Side-chain replacements in an antibody against an HNH endonuclease

The target is an HNH endonuclease from Bacillales: MPRKALKKCNVMSCPELTSDTYCEQHREEKDLERKENHREYKRERKDKKEQAFYNSSEWIRLRDWKRSKSPLCEHCLKQGKLTPVDVVDHIEEIKDNPSRSLDPSNLMSLCHRHHNKKTARVKKEREQNKK

The starting antibody Fv, numbered sequentially along each chain: VH: QVQLVQSGAEVKKPGSSVKVSCKASGGRFRRSEFSWVRQAPGQGLEWMGGITPIFDTENYAQKFQGRVTITADESTSTAYMELSSLRSEDTAVYYCARAELKHGPIGFAYWGRGTLVTVSS VL: DIQMTQSPSTLSASVGDRVTITCRASEGISNYLAWYQQKPGKAPKLLIYKATSLQSGVPSRFSGSRSGTEFTLTISSLQPDDFATYYCQQNLRYPLTFGGGTKVEIK

Modelled complex:
């Protein structure tokens, strides 16, 4: 049965003949490349939208309220130390529970040290859950 | 005034897919959580999943993971739920529900009227 | 997943009765519990949010309470409009989960 005329695969230096744009091997490679590009694009969109939220007036007002209500690092305070707040962070991250993004009880005042520890712990937990 | 208008009833064969729409009016579409809740005849309410458009973030019940896709189109203020590989057990009324992002989770104050999806051979 | 155990499944009562419906969460959910009313052929209607807060437009005879992981919906004086099925729902953690429902029938 006749098919489309055979032609060289569109990948530079590929000698294979195909009735499609790419030979079977390069078609699989292009399919994988498209899937990875789609994942990257989707990830970038989510990051951009999350940054826009942190610039929103609703977040800034809530963050400033939390800083005024809890002006000391809450972890340091539990250890009996008085350390000024550096960052207002979500206890449960937006990507895990977006419905609590503006929930006052989902906020914690942290110094840079405890914020960095929390960030490192959350990253490790996500890598473990990924596997 | 907040309203949710769902697409009409559907009759589907096993193995096919259905896509139900939920057009929102009023409020701030991006600043909402949209959920899909189904109810089989004579049964209770079952949360399937939802989307929060401002974060472009979806969450799904494990039971439906891999079969359900929930999306939102900000330009038309419409949320969608697509359920694939339909079985007779998927016969139910499918509700869309909306909660505004506020000071914490406050439940779903706004509901569509529901879309009956019947799966039969 | 957080399981919501709702009781009773069916309740018969007369107009004027005090009606109590209970939900128990399988783990701590703070006050992130909603109550819904559903009548046949209609969508659910939000009654109570954050365990105790009355939704706008809901009659004051409805109230919610919490003790630990046990939540209660109370109708202080049952009216003819109140026979329906009631659901609790936790909304602290995904997946969101409903109780099994309580059908309130008029005796």
């Amino acid at each position: 049965m006749p098919r489309k005329a055979l032609k060289k695969c569109n990948v530079m230096s590929c000698p294979e003949l195909t009735s499609d744009t790419y030979c079977e091997q390069h078609r699989e490679e292009k399919d994988l490349e498209r899937k990875e590009n789609h994942r990257e694009y989707k990830r970038e969109r989510k990051d951009k939208k999350e940054q826009a939220f942190y610039n929103s007036s609703e977040w800034i007002r809530l963050r400033d309220w939390k800083r005024s209500k809890s002006p000391l690092c809450e972890h340091c305070l539990k250890q009996g130390k008085l350390t000024p707040v550096d960052v207002v962070d979500h206890i449960e991250e937006i990507k895990d529970n977006p419905s609590r993004s503006l929930d006052p009880s989902n906020l914690m005042s942290l110094c840079h040290r405890h914020h960095n520890k929390k960030t490192a712990r959350v990253k490790k937990e996500r890598e473990q859950n990924k596997k | 005034q907040v309203q949710l208008v769902q697409s009409g009833a559907e009759v589907k064969k096993p193995g096919s897919s259905v896509k139900v729409s939920c057009k929102a009016s009023g409020g701030r579409f991006r600043r909402s959580e949209f959920s899909w809740v189904r109810q089989a005849p004579g049964q209770g309410l079952e949360w399937m999943g939802g989307i929060t458009p401002i974060f472009d973030t979806e969450n799904y019940a494990q039971k439906f993971q891999g079969r359900v896709t929930i999306t939102a189109d900000e330009s038309t203020s419409t949320a969608y739920m697509e359920l694939s590989s339909l079985r007779s057990e998927d016969t139910a009324v499918y509700y869309c529900a909306r909660a505004e992002l506020k000071h914490g989770p406050i439940g779903f104050a706004y509901w569509g009227r529901g879309t009956l999806v019947t799966v039969s051979s | 997943d957080i399981q919501m155990t709702q009781s009773p499944s069916t309740l018969s009562a007369s107009v004027g009765d005090r009606v109590t419906i209970t939900c128990r969460a399988s783990e701590g959910i703070s006050n992130y519990l909603a109550w819904y009313q559903q009548k046949p052929g209609k969508a659910p209607k939000l009654l109570i949010y954050k365990a105790t807060s009355l939704q706008s437009g809901v009659p004051s005879r409805f109230s919610g309470s919490r003790s630990g992981t046990e939540f209660t919906l109370t109708i202080s004086s049952l009216q003819p409009d109140d026979f329906a099925t009631y659901y609790c729902q936790q909304n602290l953690r995904y997946p969101l989960t409903f109780g099994g429902g309580t059908k309130v029938e008029i005796k």

All structures and binding outcomes here are computed predictions rather than measurements.

What happens when heavy-chain lysine 102 goes to tyrosine and light-chain asparagine 91 to histidine? The lysine only grazes target Leu102 and Asp103, and the asparagine grazes target Ser99.

Prediction: The candidate ranks far lower than the parent sequence, the best design so far, and has no reliable binding pose. One or both rings may crowd the interface, but their effects cannot be separated.

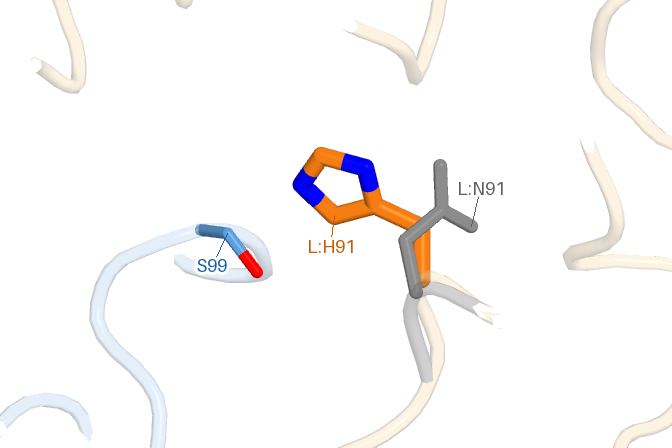
Light-chain asparagine 91 to histidine near target Ser99, with the old side chain gray, the new one orange and the target blue. These views use one predicted model apiece and draw its polar contacts as dashes; only those that persist from model to model count as bonds in the text.

How does heavy-chain glutamate 33 to tyrosine fare? This CDR-H1 glutamate makes only glancing contact with target Ser99.

Prediction: It scores far below the parent sequence, and no dependable complex emerges. So slight a contact does not explain the drop, though the ring may be too bulky here.

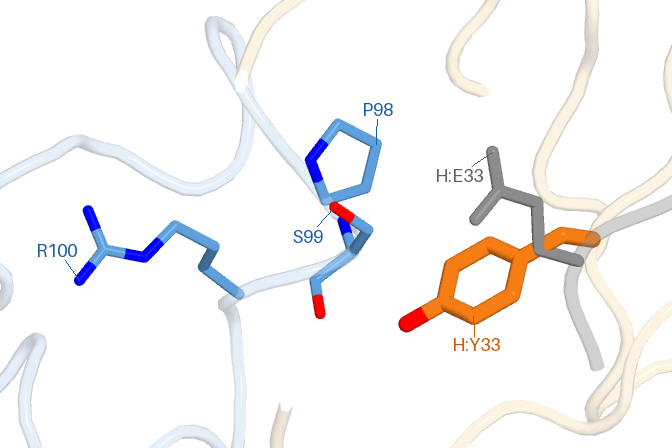
Heavy-chain glutamate 33 to tyrosine, with target Pro98, Ser99 and Arg100.

What about heavy-chain isoleucine 54 to valine, in CDR-H2? The isoleucine just brushes target Lys49.

Prediction: The candidate ranks about level with the parent sequence and is not kept. Valine brushes the same lysine, so the missing methyl group probably matters little. Heavy-chain Glu58 gains a salt bridge to target Lys46, without a clear benefit.

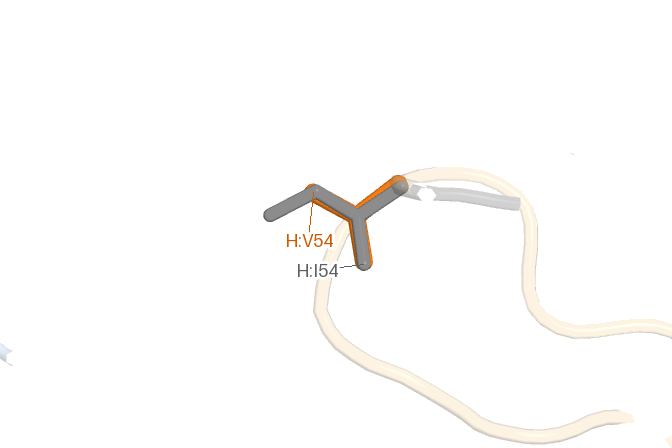
Heavy-chain isoleucine 54 to valine, with no target residue near enough to draw.

What does light-chain tyrosine 94 to asparagine do? The ring, in CDR-L3, lies against target Asn97 and Pro98.

Prediction: This replacement is predicted to improve binding and joins the parent sequence. Asparagine hydrogen bonds to the backbone of target Asp96, while heavy-chain Pro105 stops packing against target Ser99. A compact amide able to pair with the backbone seems to suit this spot better than a large ring.

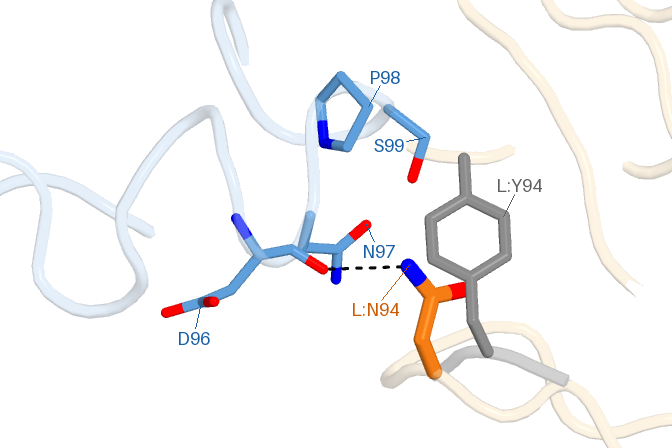
Light-chain tyrosine 94 to asparagine, with target Asp96, Asn97, Pro98 and Ser99.

How does heavy-chain threonine 52 to leucine compare? The threonine, in CDR-H2, rests against target Pro98.

Prediction: The candidate ranks much worse, with no trustworthy pose, so threonine stays. Leucine is a chemically reasonable partner for proline, and the contacts leave the result unexplained. The larger side chain may be hard to accommodate in this particular parent sequence.

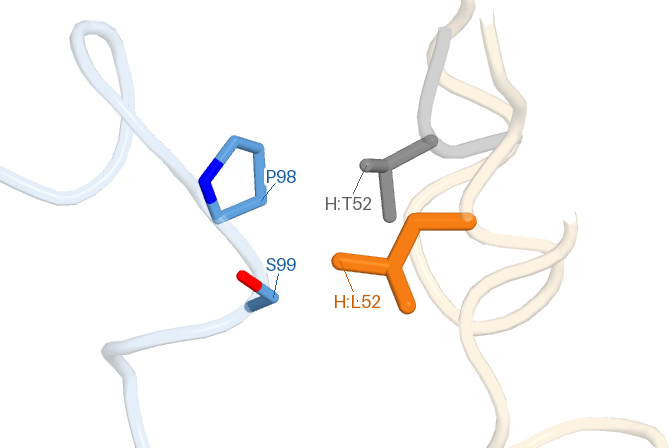
Heavy-chain threonine 52 to leucine, with target Pro98 and Ser99.

What follows from heavy-chain glycine 104 to glutamine? This CDR-H3 glycine skims target Ser99, Leu102 and Asp103.

Prediction: It scores above the parent sequence and is carried forward. Glutamine itself only skims target Asp103, but heavy-chain Pro105 regains its contact with target Ser99, and light-chain Tyr32 now packs against and hydrogen bonds to target Arg100. The benefit may be indirect, since replacing a flexible glycine can steady a loop and position its neighbors.

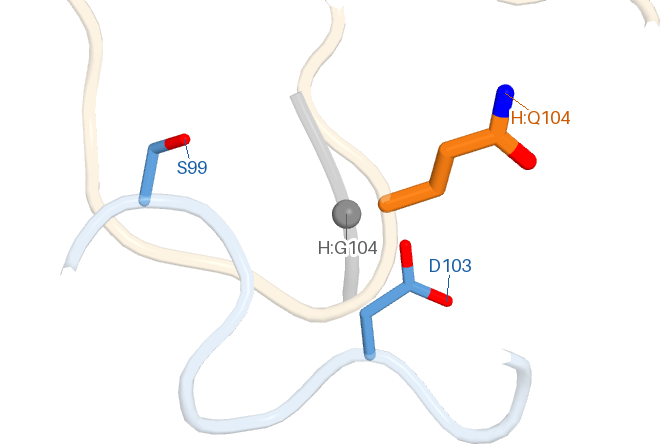
Heavy-chain glycine 104 to glutamine, with target Ser99 and Asp103.

What if heavy-chain threonine 52 to leucine is paired with heavy-chain alanine 109 to glutamate? The threonine sits against target Pro98, while the CDR-H3 alanine has no consistent target contact.

Prediction: The pair ranks higher, and both replacements enter the parent sequence. Leucine packs against target Pro98, glutamate has no lasting contact, and heavy-chain Leu101 newly meets target Leu102. Leucine alone fared badly before, so its effect appears to depend on context. Heavy-chain Gln104, Glu109 or both may help accommodate it, but neither new replacement can claim the gain alone.

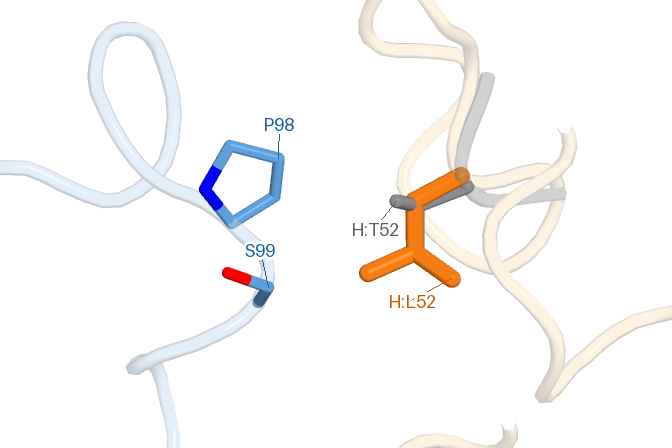
Heavy-chain threonine 52 to leucine, with target Pro98 and Ser99.

How does the design respond to light-chain tyrosine 32 to aspartate? This CDR-L1 tyrosine lies along target Arg100 and hydrogen bonds to both it and target Asp103.

Prediction: The replacement is predicted to impair binding severely. Aspartate hardly reaches the arginine. Heavy-chain His103 also loses its packing with target Leu102 and its backbone hydrogen bond to target Asp103, and heavy-chain Pro105 leaves target Ser99. An opposite charge apparently cannot substitute for the ring's reach and surface, and it may repel target Asp103.

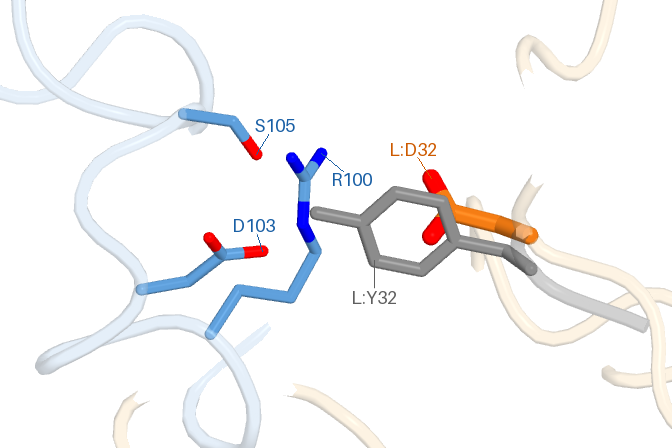
Light-chain tyrosine 32 to aspartate, with target Arg100, Asp103 and Ser105.

What comes of light-chain leucine 92 to tryptophan together with light-chain asparagine 94 to serine? The leucine packs against target Arg100 and makes a backbone hydrogen bond to target Asn97. The asparagine bonds to the backbone of target Asp96.

Prediction: The candidate falls far below the parent sequence in rank, without a credible pose. Tryptophan may be too large, serine too short to keep the hydrogen bond, or both.

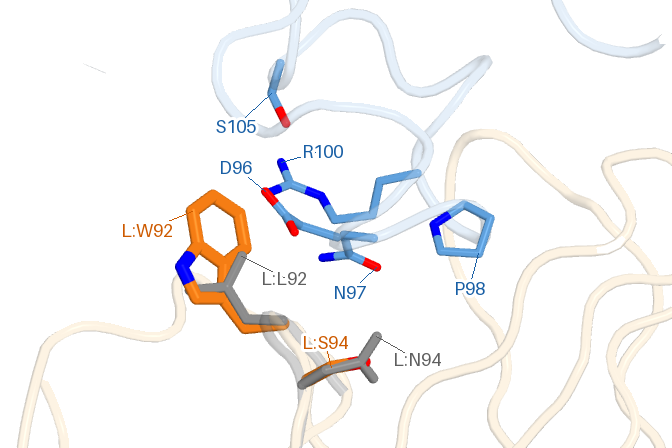
Light-chain leucine 92 to tryptophan and asparagine 94 to serine, with target Asp96, Asn97, Pro98 and Arg100.

Where does light-chain asparagine 94 to tyrosine lead? It exchanges the amide that bonds to target Asp96's backbone for the original ring.

Prediction: It ranks much lower, and the complex cannot be placed with confidence. This again favors asparagine. Tyrosine was workable in the starting design, so the heavy-chain replacements made since may have increased reliance on that hydrogen bond.

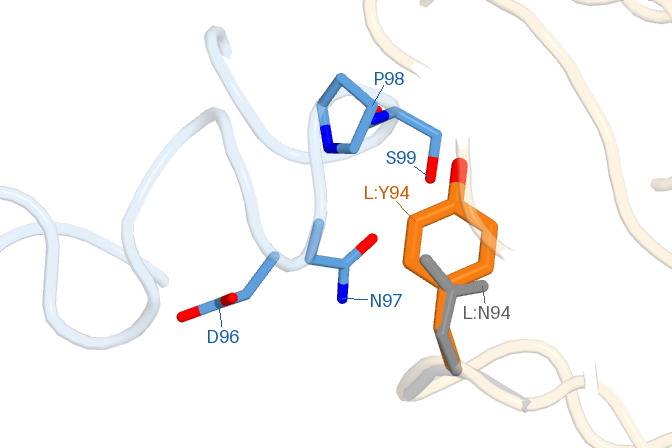
Light-chain asparagine 94 to tyrosine, with target Asp96, Asn97, Pro98 and Ser99.

How do heavy-chain leucine 52 to tyrosine and heavy-chain phenylalanine 55 to tyrosine work together? The leucine touches target Pro98, and the phenylalanine nestles among target Phe53, Ile94, Pro98 and Ser101.

Prediction: Together they score far below the parent sequence and yield no convincing pose. A ring at heavy-chain position 52 could crowd the proline, or the added hydroxyl at 55 could be unwelcome in a mostly nonpolar patch.

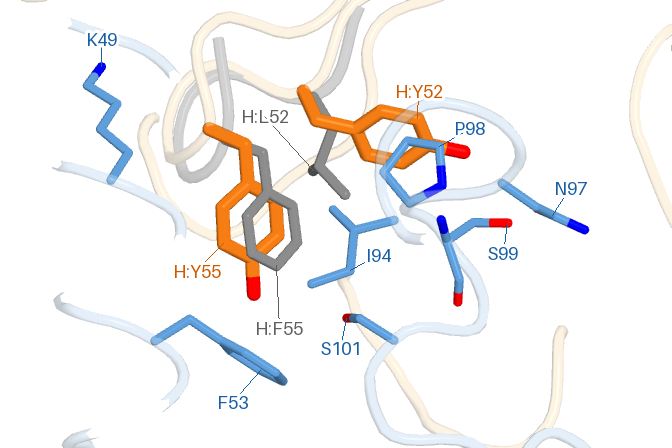
Heavy-chain leucine 52 and phenylalanine 55 each to tyrosine, with target Phe53, Ile94, Pro98 and Ser101.

What about heavy-chain arginine 31 to phenylalanine with heavy-chain asparagine 59 to glutamine? The arginine forms a salt bridge with target Glu58, and the asparagine hydrogen bonds to the backbone of target Lys95.

Prediction: This candidate ranks far worse. Phenylalanine merely packs against target Glu58, whose salt bridge passes to heavy-chain Arg28, and glutamine bonds to the backbone of target Asp96 instead. Heavy-chain Ile54 gains contact with target Phe53, but heavy-chain Pro53, Thr57 and Glu58 lose their links to target Lys49, Lys95 and Lys46, respectively. CDR-H2 seems to shift, and either replacement could be responsible.

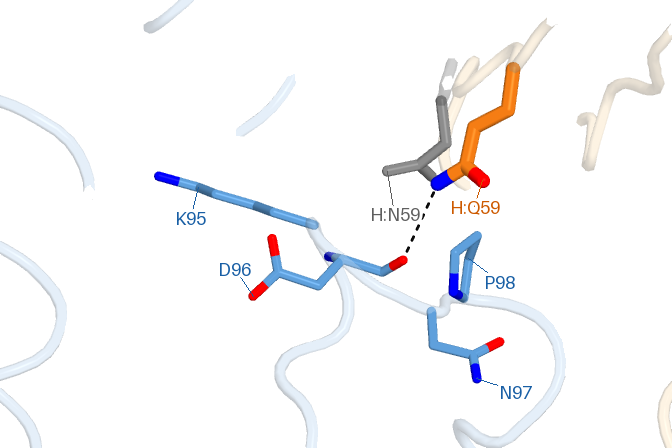
Heavy-chain asparagine 59 to glutamine, with target Lys95, Asp96, Asn97 and Pro98.

What is the effect of heavy-chain phenylalanine 55 to isoleucine plus heavy-chain asparagine 59 to methionine? The ring occupies the patch around target Phe53 and Pro98, while the amide bonds to target Lys95's backbone.

Prediction: The combination is predicted to impair binding greatly, leaving no reliable pose. Isoleucine lacks the ring's broad face and methionine lacks the amide's hydrogen bond donor, so either loss might account for it.

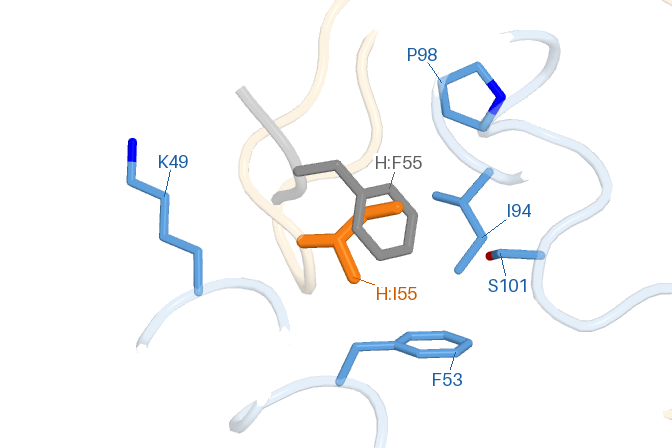
Heavy-chain phenylalanine 55 to isoleucine, with target Phe53, Ile94, Pro98 and Ser101.

And heavy-chain phenylalanine 55 to methionine on its own? The ring spans target Phe53, Ile94, Pro98 and Ser101.

Prediction: The candidate ranks lower, so phenylalanine stays. Methionine keeps contact with target Phe53 and Ile94 but loses Pro98 and Ser101. Being hydrophobic appears insufficient here, as a flat ring covers the patch more fully than a slender chain.

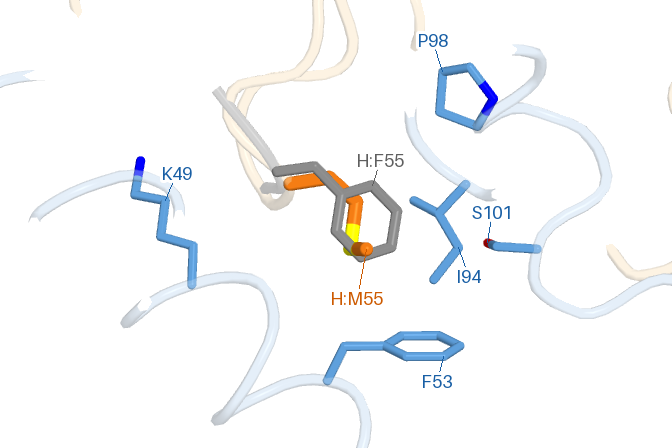
Heavy-chain phenylalanine 55 to methionine, with target Phe53, Ile94, Pro98 and Ser101.

What happens with heavy-chain leucine 52 to threonine and light-chain asparagine 94 to tyrosine, both starting residues? The leucine packs against target Pro98, and the asparagine bonds to target Asp96's backbone.

Prediction: It scores far below the parent sequence, and the modelled antibody moves to a different site. Threonine touches target Lys8. Tyrosine hydrogen bonds to that lysine, pairs backbones with target Asn10, and packs against target Asn10 and Met12. The move suggests that the original site is less favorable without the leucine and asparagine together.

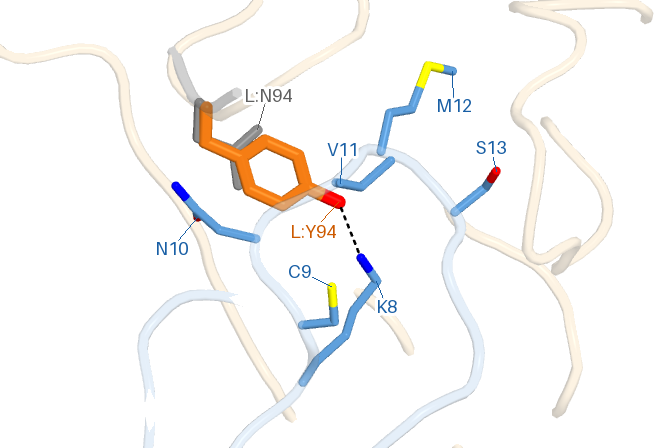
Light-chain asparagine 94 to tyrosine, with target residues Lys8 through Ser13.

The best design overall is the seventh candidate, which ranks far higher than the start and has a confidently predicted interface. It carries heavy-chain threonine 52 to leucine, glycine 104 to glutamine and alanine 109 to glutamate, plus light-chain tyrosine 94 to asparagine.

Its sequence: VH: QVQLVQSGAEVKKPGSSVKVSCKASGGRFRRSEFSWVRQAPGQGLEWMGGILPIFDTENYAQKFQGRVTITADESTSTAYMELSSLRSEDTAVYYCARAELKHQPIGFEYWGRGTLVTVSS VL: DIQMTQSPSTLSASVGDRVTITCRASEGISNYLAWYQQKPGKAPKLLIYKATSLQSGVPSRFSGSRSGTEFTLTISSLQPDDFATYYCQQNLRNPLTFGGGTKVEIK

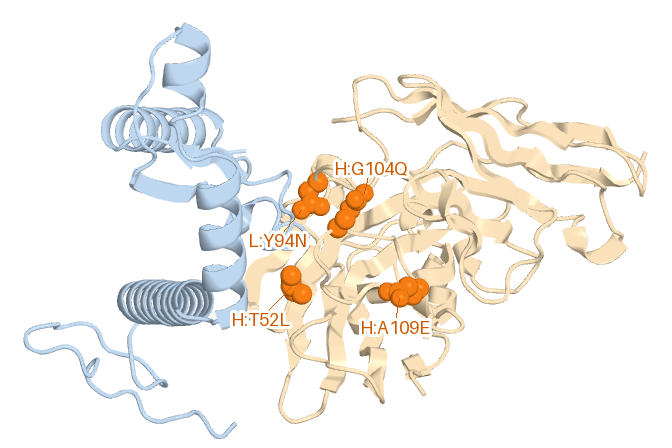
The whole final complex, with the target pale blue, the antibody pale orange and side chains that differ from the start as orange spheres.

For this target, the predictions favor a close fit along the stretch from Ile94 to Pro104. Heavy-chain Phe55 supplies a flat, nonpolar ring for target Phe53, Ile94 and Pro98, and light-chain Tyr32 supplies a hydrogen-bonding ring for target Arg100 and Asp103. A short amide at light-chain 94 suits the target's backbone, as it probably does at heavy-chain 59. Heavy-chain Leu52 and light-chain Leu92 add aliphatic packing, though the former is favored only alongside heavy-chain Gln104 and Glu109.

Heavy-chain Leu101, His103 and Pro105 cover the target loop, apparently helped by residues that have little contact themselves. Around this core, heavy-chain Arg31 pairs with target Glu58, and heavy-chain Asp56, Glu58 and Glu74 meet target Arg45, Lys46 and Lys49, although these salt bridges are not tested individually.

The predictions disfavor giving up the rings at heavy-chain 55 and light-chain 32, or placing tyrosine at heavy-chain 33 or light-chain 94. Every candidate that introduces an aromatic ring ranks far lower, often with a second replacement, so added bulk deserves caution even where the existing contact looks slight.